The binder, a nanobody, covered a face of beta strands on the Actinoplanes immunity protein Imm1, where valines and other nonpolar side chains lay among acidic residues and flanking loops. Every structure and outcome described here was computed, not measured.

Target sequence: MRGDSHYSRDHQLGAAMGAWAASRDSPIQTELDGPLDGDELQHIWMLTISGDHLEAVVTLFRGARAEVTVVWFSAKEDGVYTGRGTGLTPGRLTEMLEGIAVMERGGAAPAWLRPVAES

Starting binder: QLQLVESGGGLVQAGGSMRLSCAASGTGIILVAGWHRQAPGKQRELVARIGKKRTNYDDSVKGRFTISRDNTKNTVYLQMNSLKVEDTAVYYCAAVAVNFDSDIATREYWGQGTQVTVSS

The two are predicted to dock like this:
């Protein structure tokens, strides 16, 4: 029996994201929305992460894919960063979420997050 | 797809005030929006940025400019007070938004710009 259909995987990913969100401590606050309404939007989740130094949105799409936007409100590293993950597992998603928490705590942006080009 | 249209620019005397508007139309959820400006011969620079709750300002405009958003009108504003000749520039609205159409992606969108001219 295979439990790796996109519905099963996407539910596992939603659960992992929810568990990560529920275990956050100050100053990180989270708001989890989903699944978002609409037939083609079933199983899409949006996690908003707010801290003292950043505001981030993680959008979990159908098909084990996520897109991340981080607004960093630090004077030195201020800017908008985006990144994506594909073929996600719960473990990899959790690693990406922890990378955002590291940024809040003053660590470097993870390699998969890139600044949005601003001219 | 999201489209951004700026309005409100024009000519104003130094010390005056002006409000820029950026109306967003189309599909998508705006994650972050902002105003940038480009003076002749200079690089485009960030003026102000607004996320879900938080704002960020360039030091040169802090205390004089206020960014805000009205989600019911899907519009972002820049209130500019105590204007200086140095504020003369083309002002651009920008947003990062996620679309939920068949090619779901997070993308950056820009308006065409609006001229602000501050005369002495």
């Amino acid at each position: 029996m295979r439990g790796d259909s996109h519905y099963s995987r996407d539910h596992q990913l939603g659960a992992a994201m929810g568990a990560w969100a529920a275990s956050r401590d100050s100053p990180i606050q989270t708001e989890l929305d989903g699944p978002l309404d609409g037939d083609e939007l079933q199983h899409i989740w949006m996690l908003t992460i707010s801290g003292d130094h950043l505001e981030a949105v993680v959008t979990l799409f159908r098909g084990a894919r996520a897109e991340v936007t981080v607004v960093w409100f630090s004077a030195k590293e201020d800017g908008v960063y985006t990144g994506r993950g594909t073929g996600l597992t719960p473990g990899r998603l959790t690693e990406m979420l922890e990378g955002i928490a590291v940024m809040e705590r003053g660590g470097a942006a993870p390699a998969w997050l890139r600044p949005v080009a601003e001219s | 797809q999201l489209q951004l249209v700026e309005s409100g620019g024009g000519l104003v005397q130094a010390g005056g005030s002006m409000r820029l508007s950026c109306a967003a139309s189309g599909t998508g959820i705006i994650l972050v929006a902002g105003w940038h400006r480009q003076a002749p011969g200079k690089q485009r620079e960030l003026v102000a940025r607004i996320g879900k709750k938080r704002t960020n300002y360039d030091d040169s405009v802090k205390g004089r400019f206020t960014i805000s958003r009205d989600n019911t009108k899907n519009t972002v504003y820049l209130q500019m007070n105590s204007l200086k000749v140095e504020d003369t520039a083309v002002y651009y609205c920008a947003a990062v938004a996620v679309n939920f159409d068949s090619d779901i992606a997070t993308r950056e969108y820009w308006g065409q710009g609006t001229q602000v001219t501050v005369s002495s």

At the start, the binder's CDR1 loop lay on target Val57, Thr69, Val71 and Val80. CDR2 met the region around target Glu55 and Phe73, and CDR3 reached target Phe61 and Glu67. Each mutant was made from, and compared with, the best design so far, called the template.

## Mutant 1: position 108

According to the structural model, Glu108 to Leu in CDR3 decreased binding. The glutamate had rested against target Val116, which leucine only grazed. The binder shifted, and its Lys53 lost a backbone hydrogen bond to target Glu55. The edit was dropped.

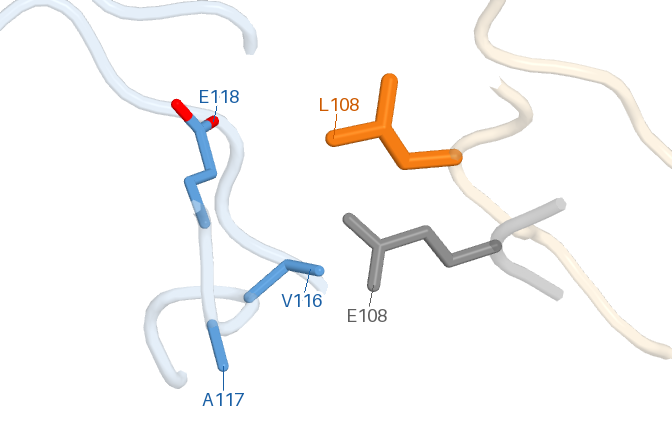
Glu108 to Leu, with the old side chain gray, the new one orange, and target Val116, Ala117 and Glu118 blue. These views use one predicted model apiece and draw its polar contacts as dashes; the text goes by what most predictions agree on, which may be fewer bonds.

## Mutant 2: position 108

Glu108 to Ile was predicted to enhance affinity. The binder shifted again, and isoleucine settled against target Val80 and Glu118. Leucine had also removed the charge, so the benefit probably came from isoleucine's shape, which branches closer to the backbone. This mutant became the template.

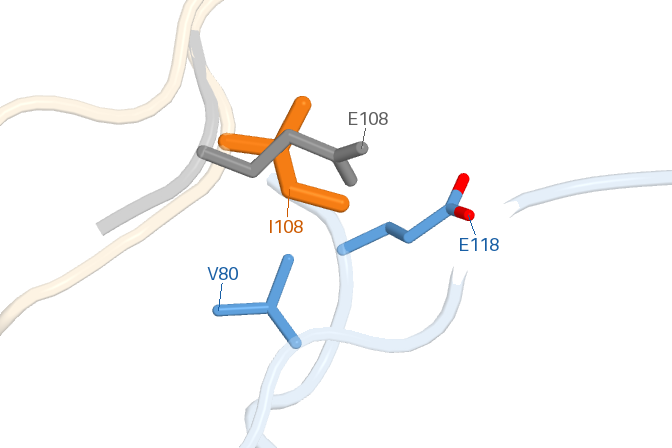
Glu108 to Ile near target Val80 and Glu118, with the old binder superimposed on the new pose.

## Mutant 3: position 98

In the model, the Val98 to Ala mutant engaged the target about as strongly as the template did. Both CDR3 side chains touched target Val57, suggesting that a methyl group sufficed there. The template kept valine.

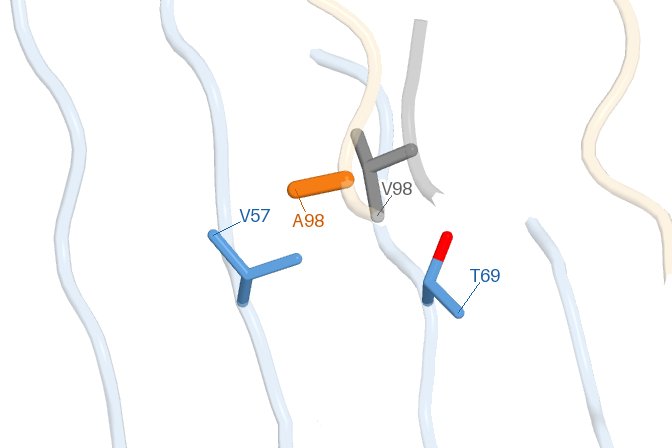
Val98 to Ala beside target Val57 and Thr69.

## Mutant 4: position 53

Lys53 to Arg in CDR2 left predicted binding essentially unaffected. Arginine preserved the contact with target Ser50 and added a hydrogen bond to target Gln29, while binder Lys52 lost contact with target Thr48. The edit was not kept.

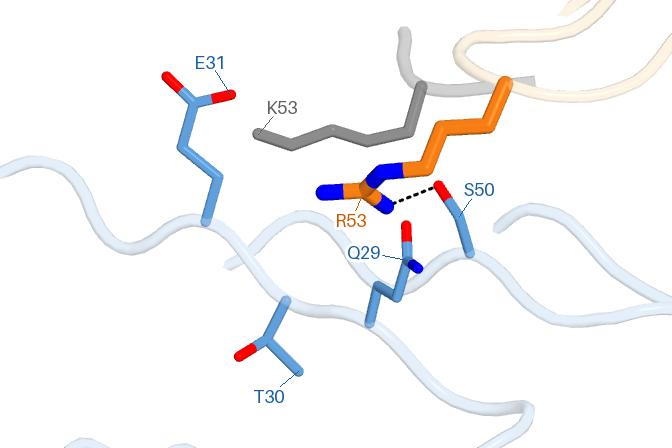
Lys53 to Arg beside target Gln29, Glu31 and Ser50.

## Mutant 5: position 54

Arg54 to Gly in CDR2 was computed to reduce affinity. Arginine had formed a salt bridge with target Asp52 and a hydrogen bond to the backbone of target Gly51. Glycine offered neither, which probably loosened the hold on this acidic loop. Arginine stayed.

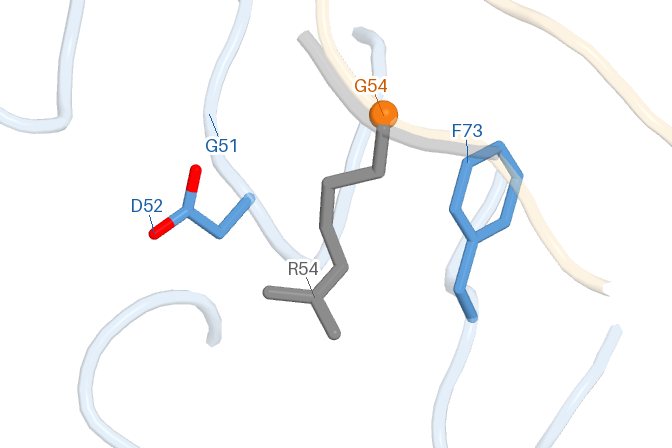
Arg54 to Gly near target Gly51, Asp52 and Phe73, with the old binder superimposed on the new pose.

## Mutant 6: position 96

The Val96 to Met mutant was predicted to engage the target less strongly than the template. This CDR3 valine had sat on target Val71 and Val80, whereas methionine reached target Thr82 and Val116. The longer chain apparently displaced the binder, whose Leu31 and Val32 both left target Glu55. Valine was retained.

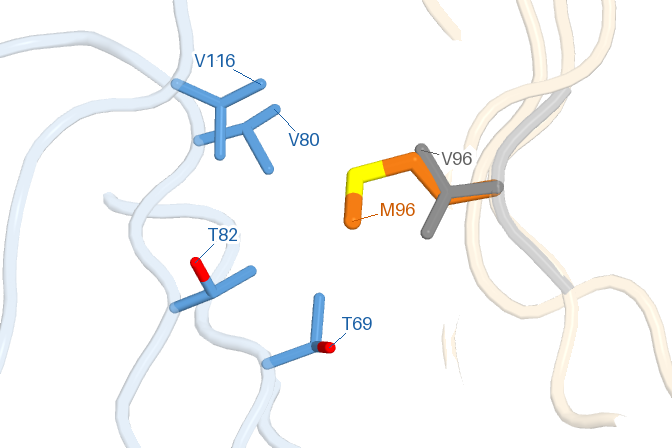
Val96 to Met near target Val80, Thr82 and Val116, with the old binder superimposed on the new pose.

## Mutant 7: position 32

According to the model, Val32 to Ile in CDR1 greatly decreased binding. Isoleucine kept valine's contacts with target Glu55 and Val71 and added target Val57, but binder Leu31 lost target Glu55 and Ala56. One extra carbon may have crowded the loop, and the edit was discarded.

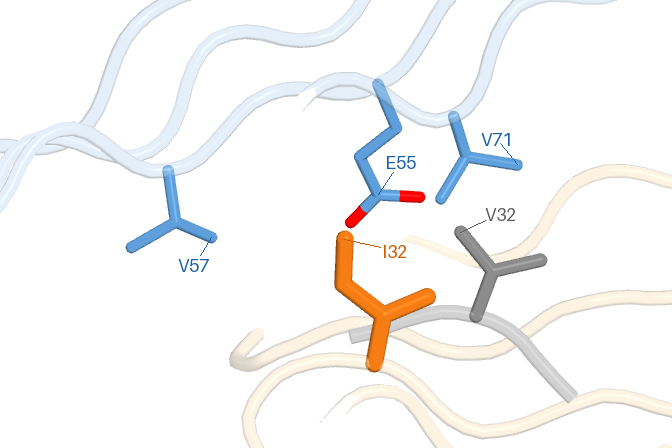
Val32 to Ile beside target Glu55, Val57 and Val71.

## Mutant 8: position 53

Lys53 to Asn was affinity-neutral in the prediction. Asparagine gave up lysine's contact with target Ser50 and only brushed target Gln29, so neither length nor positive charge seemed necessary here. The template was unchanged.

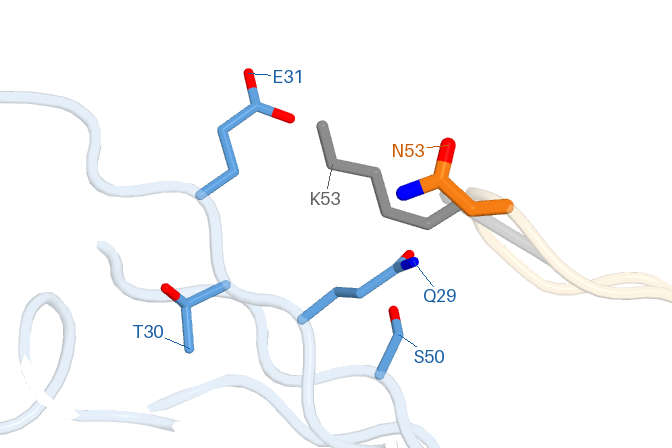
Lys53 to Asn beside target Gln29, Glu31 and Ser50.

## Mutant 9: position 32

The modelled Val32 to Leu mutant engaged the target far less strongly than the template did. Leucine held target Val71 but lost target Glu55, and binder Leu31 again parted from target Glu55 and Ala56. Two larger side chains had now fared alike, suggesting room for little more than valine, which stayed.

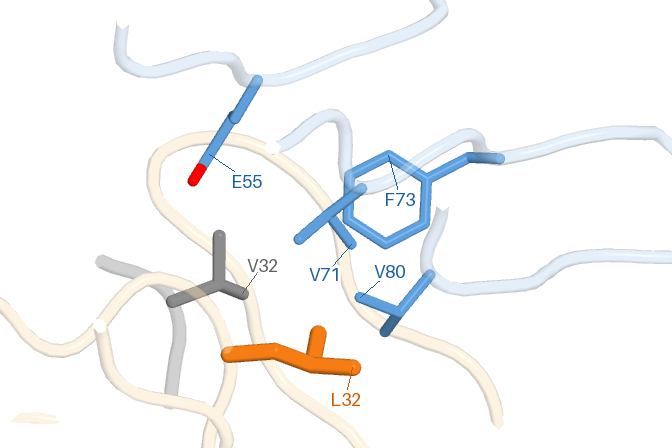
Val32 to Leu among target Glu55, Val71, Phe73 and Val80.

## Mutant 10: position 100

Phe100 to Val in CDR3 decreased predicted binding. The ring had lain across target His43, Met46 and Thr59, while valine scarcely reached target Gln42 and His43. It was probably too short to cover that patch, so phenylalanine remained.

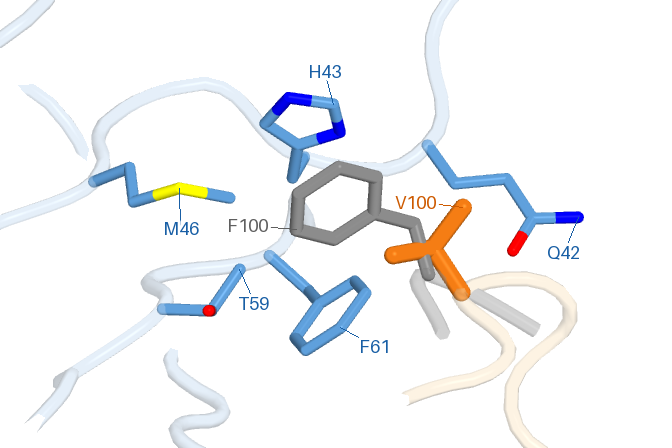
Phe100 to Val near target Gln42, His43, Met46 and Thr59.

## Mutant 11: position 51

Gly51 to Asn in the binder's CDR2 was predicted to reduce affinity sharply. Glycine had hardly touched target Glu55, whereas asparagine hydrogen-bonded to it, and binder Lys52 lost target Thr48. These contacts did not explain so large a drop; perhaps the loop needed glycine's small size or backbone freedom. The edit was dropped.

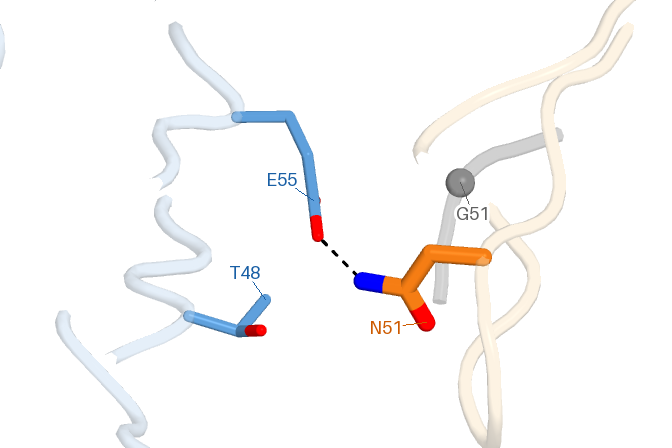
Binder Gly51 to Asn beside target Thr48 and Glu55.

## Mutant 12: position 49

The Arg49 to Val mutant was computed to engage the target about as strongly as the template. This CDR2 arginine had touched target Phe73 and formed a salt bridge with target Asp78. In a shifted pose, valine met target Glu55, Val71 and Phe73, so packing may have offset the lost charge pair. Arginine stayed.

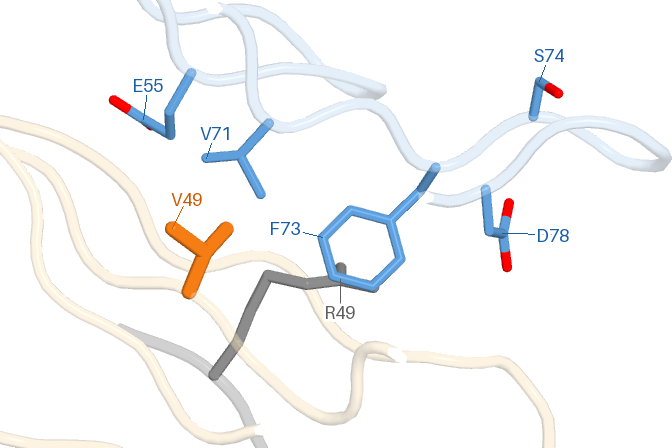
Arg49 to Val among target Glu55, Val71, Phe73 and Asp78.

## Mutant 13: position 31

According to the structural model, Leu31 to Phe in CDR1 increased binding. The ring kept leucine's contacts with target Glu55, Ala56 and Val57 and exchanged target Thr69 for Val71. Binder Lys53 and Arg54 also gained backbone hydrogen bonds to target Glu55. A broad, flat side chain plausibly covered the strands better and helped seat CDR2. This mutant became the template.

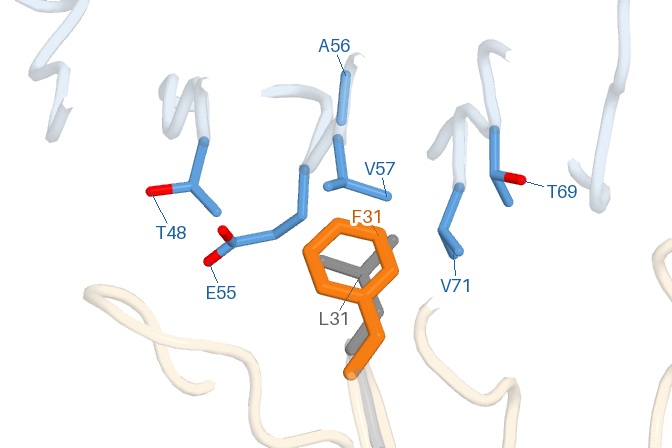
Leu31 to Phe near target Glu55, Ala56, Val57, Thr69 and Val71.

## Mutant 14: position 98

Val98 to Ile was predicted to be affinity-neutral. Valine by now only skimmed target Met46 and Val57. Isoleucine made fuller contact with that methionine, but binder Ile104 lost its backbone hydrogen bond to target Arg84, possibly cancelling the gain. Valine was retained.

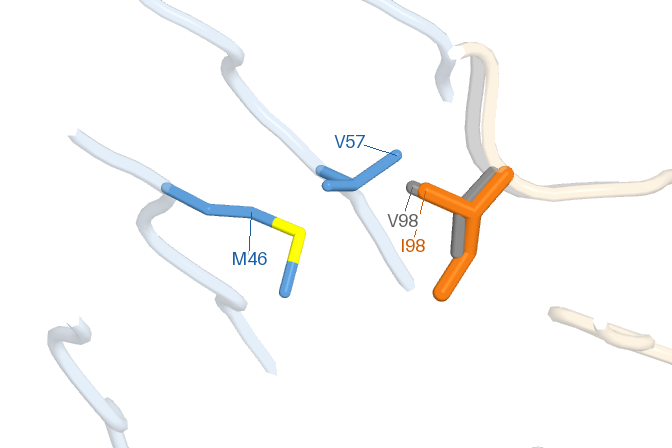
Val98 to Ile beside target Met46 and Val57.

## Mutant 15: position 53

Made on the newer template, the Lys53 to Arg mutant again roughly matched it in predicted binding. Arginine kept lysine's contacts with target Ser50 and Glu55, touched target Gln29 and added a salt bridge with target Glu31. Such pairs often gain little when water competes for the charges. Lysine remained.

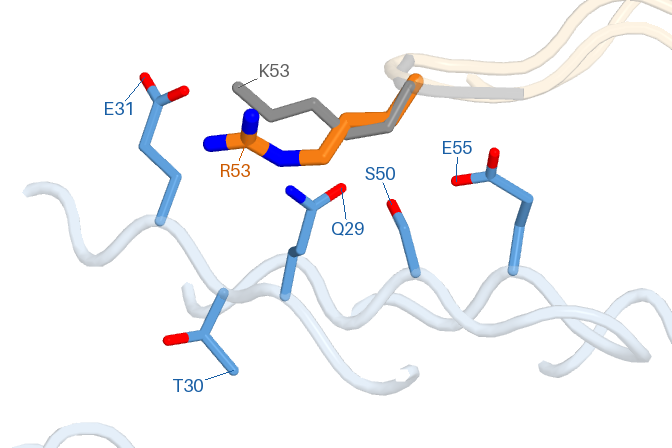
Lys53 to Arg near target Gln29, Glu31, Ser50 and Glu55.

## Mutant 16: position 104

In the model, Ile104 to Asp in CDR3 greatly decreased binding. Isoleucine had made a backbone hydrogen bond to target Arg84, but aspartate found no lasting contact despite its complementary charge. Binder Phe100 also lost target His43, and binder Lys53 and Arg54 lost their bonds to target Glu55. Isoleucine may have supported the loop's shape, and it stayed.

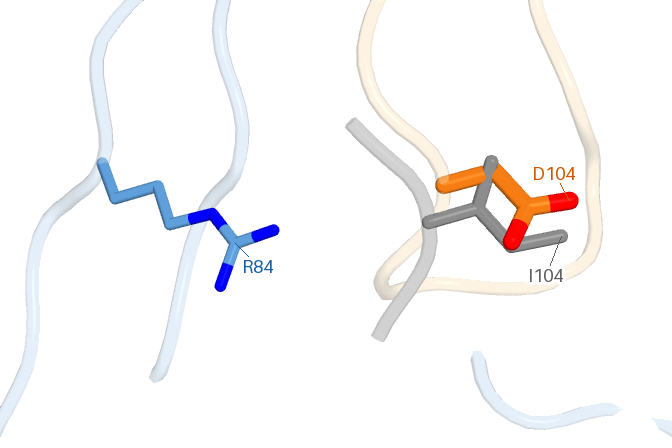
Ile104 to Asp near target Arg84.

## Mutant 17: position 99

Asn99 to Lys in CDR3 was computed to be affinity-reducing. Asparagine had leaned on target Glu67, yet lysine formed no stable contact with that acid or any other target residue. Binder Ser102 lost its hydrogen bonds to target Gln42, suggesting a disturbed loop. The edit was discarded.

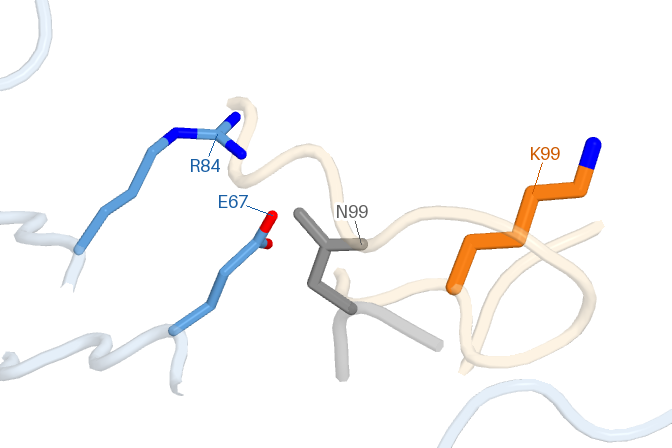
Asn99 to Lys near target Glu67 and Arg84.

## Mutant 18: position 56

The Asn56 to Glu mutant was predicted to engage the target more strongly than the template. This CDR2 asparagine had only grazed target Asp52, whereas glutamate lay against target Phe73 and Ser74. Binder Arg49 gained a hydrogen bond to the backbone of target Trp72, and binder Arg44, in the framework, paired with target Glu118. These gains apparently outweighed the lost salt bridge between binder Arg54 and target Asp52. The edit was kept.

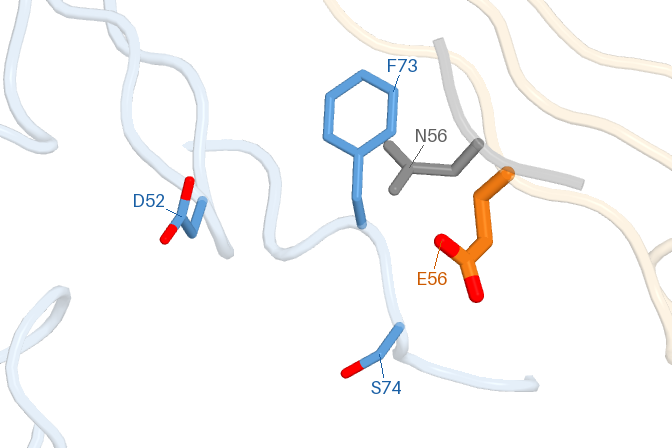
Asn56 to Glu beside target Asp52, Phe73 and Ser74.

## What the predictions favored

The best design carried Glu108 to Ile, Leu31 to Phe and Asn56 to Glu. It was predicted to bind far better than the starting binder, with a confidently modelled interface.

Final binder: QLQLVESGGGLVQAGGSMRLSCAASGTGIIFVAGWHRQAPGKQRELVARIGKKRTEYDDSVKGRFTISRDNTKNTVYLQMNSLKVEDTAVYYCAAVAVNFDSDIATRIYWGQGTQVTVSS

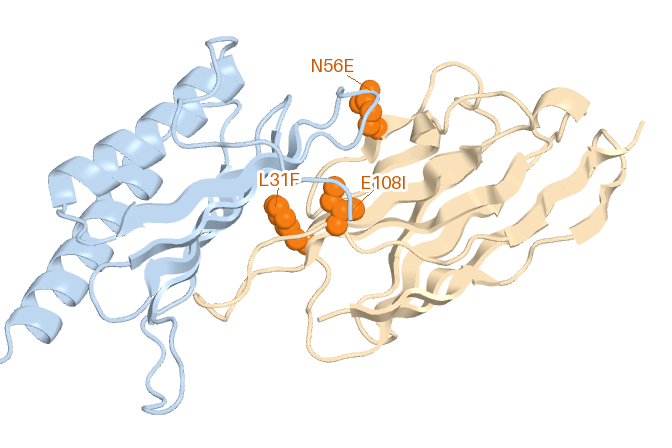
The final complex, with the target pale blue, the binder pale orange and the changed side chains as orange spheres.

Over the target's strands, the predictions favored closely fitted nonpolar side chains on the binder: an aromatic ring at 31, valines at 32 and 96, and isoleucine rather than leucine at 108. In CDR2 they favored glycine at 51, arginine at 54 and glutamate at 56, with backbone hydrogen bonds to target Glu55. In CDR3 they favored a large ring at 100, against target His43 and Met46, along with binder Asn99 and Ile104.

Binder positions 49, 53 and 98 tolerated the replacements tried but gained nothing from them. The edits to avoid were those that added bulk at 32, 51 or 96, shortened 54 or 100, or put lysine at 99 or aspartate at 104, even with an opposite charge nearby on the target.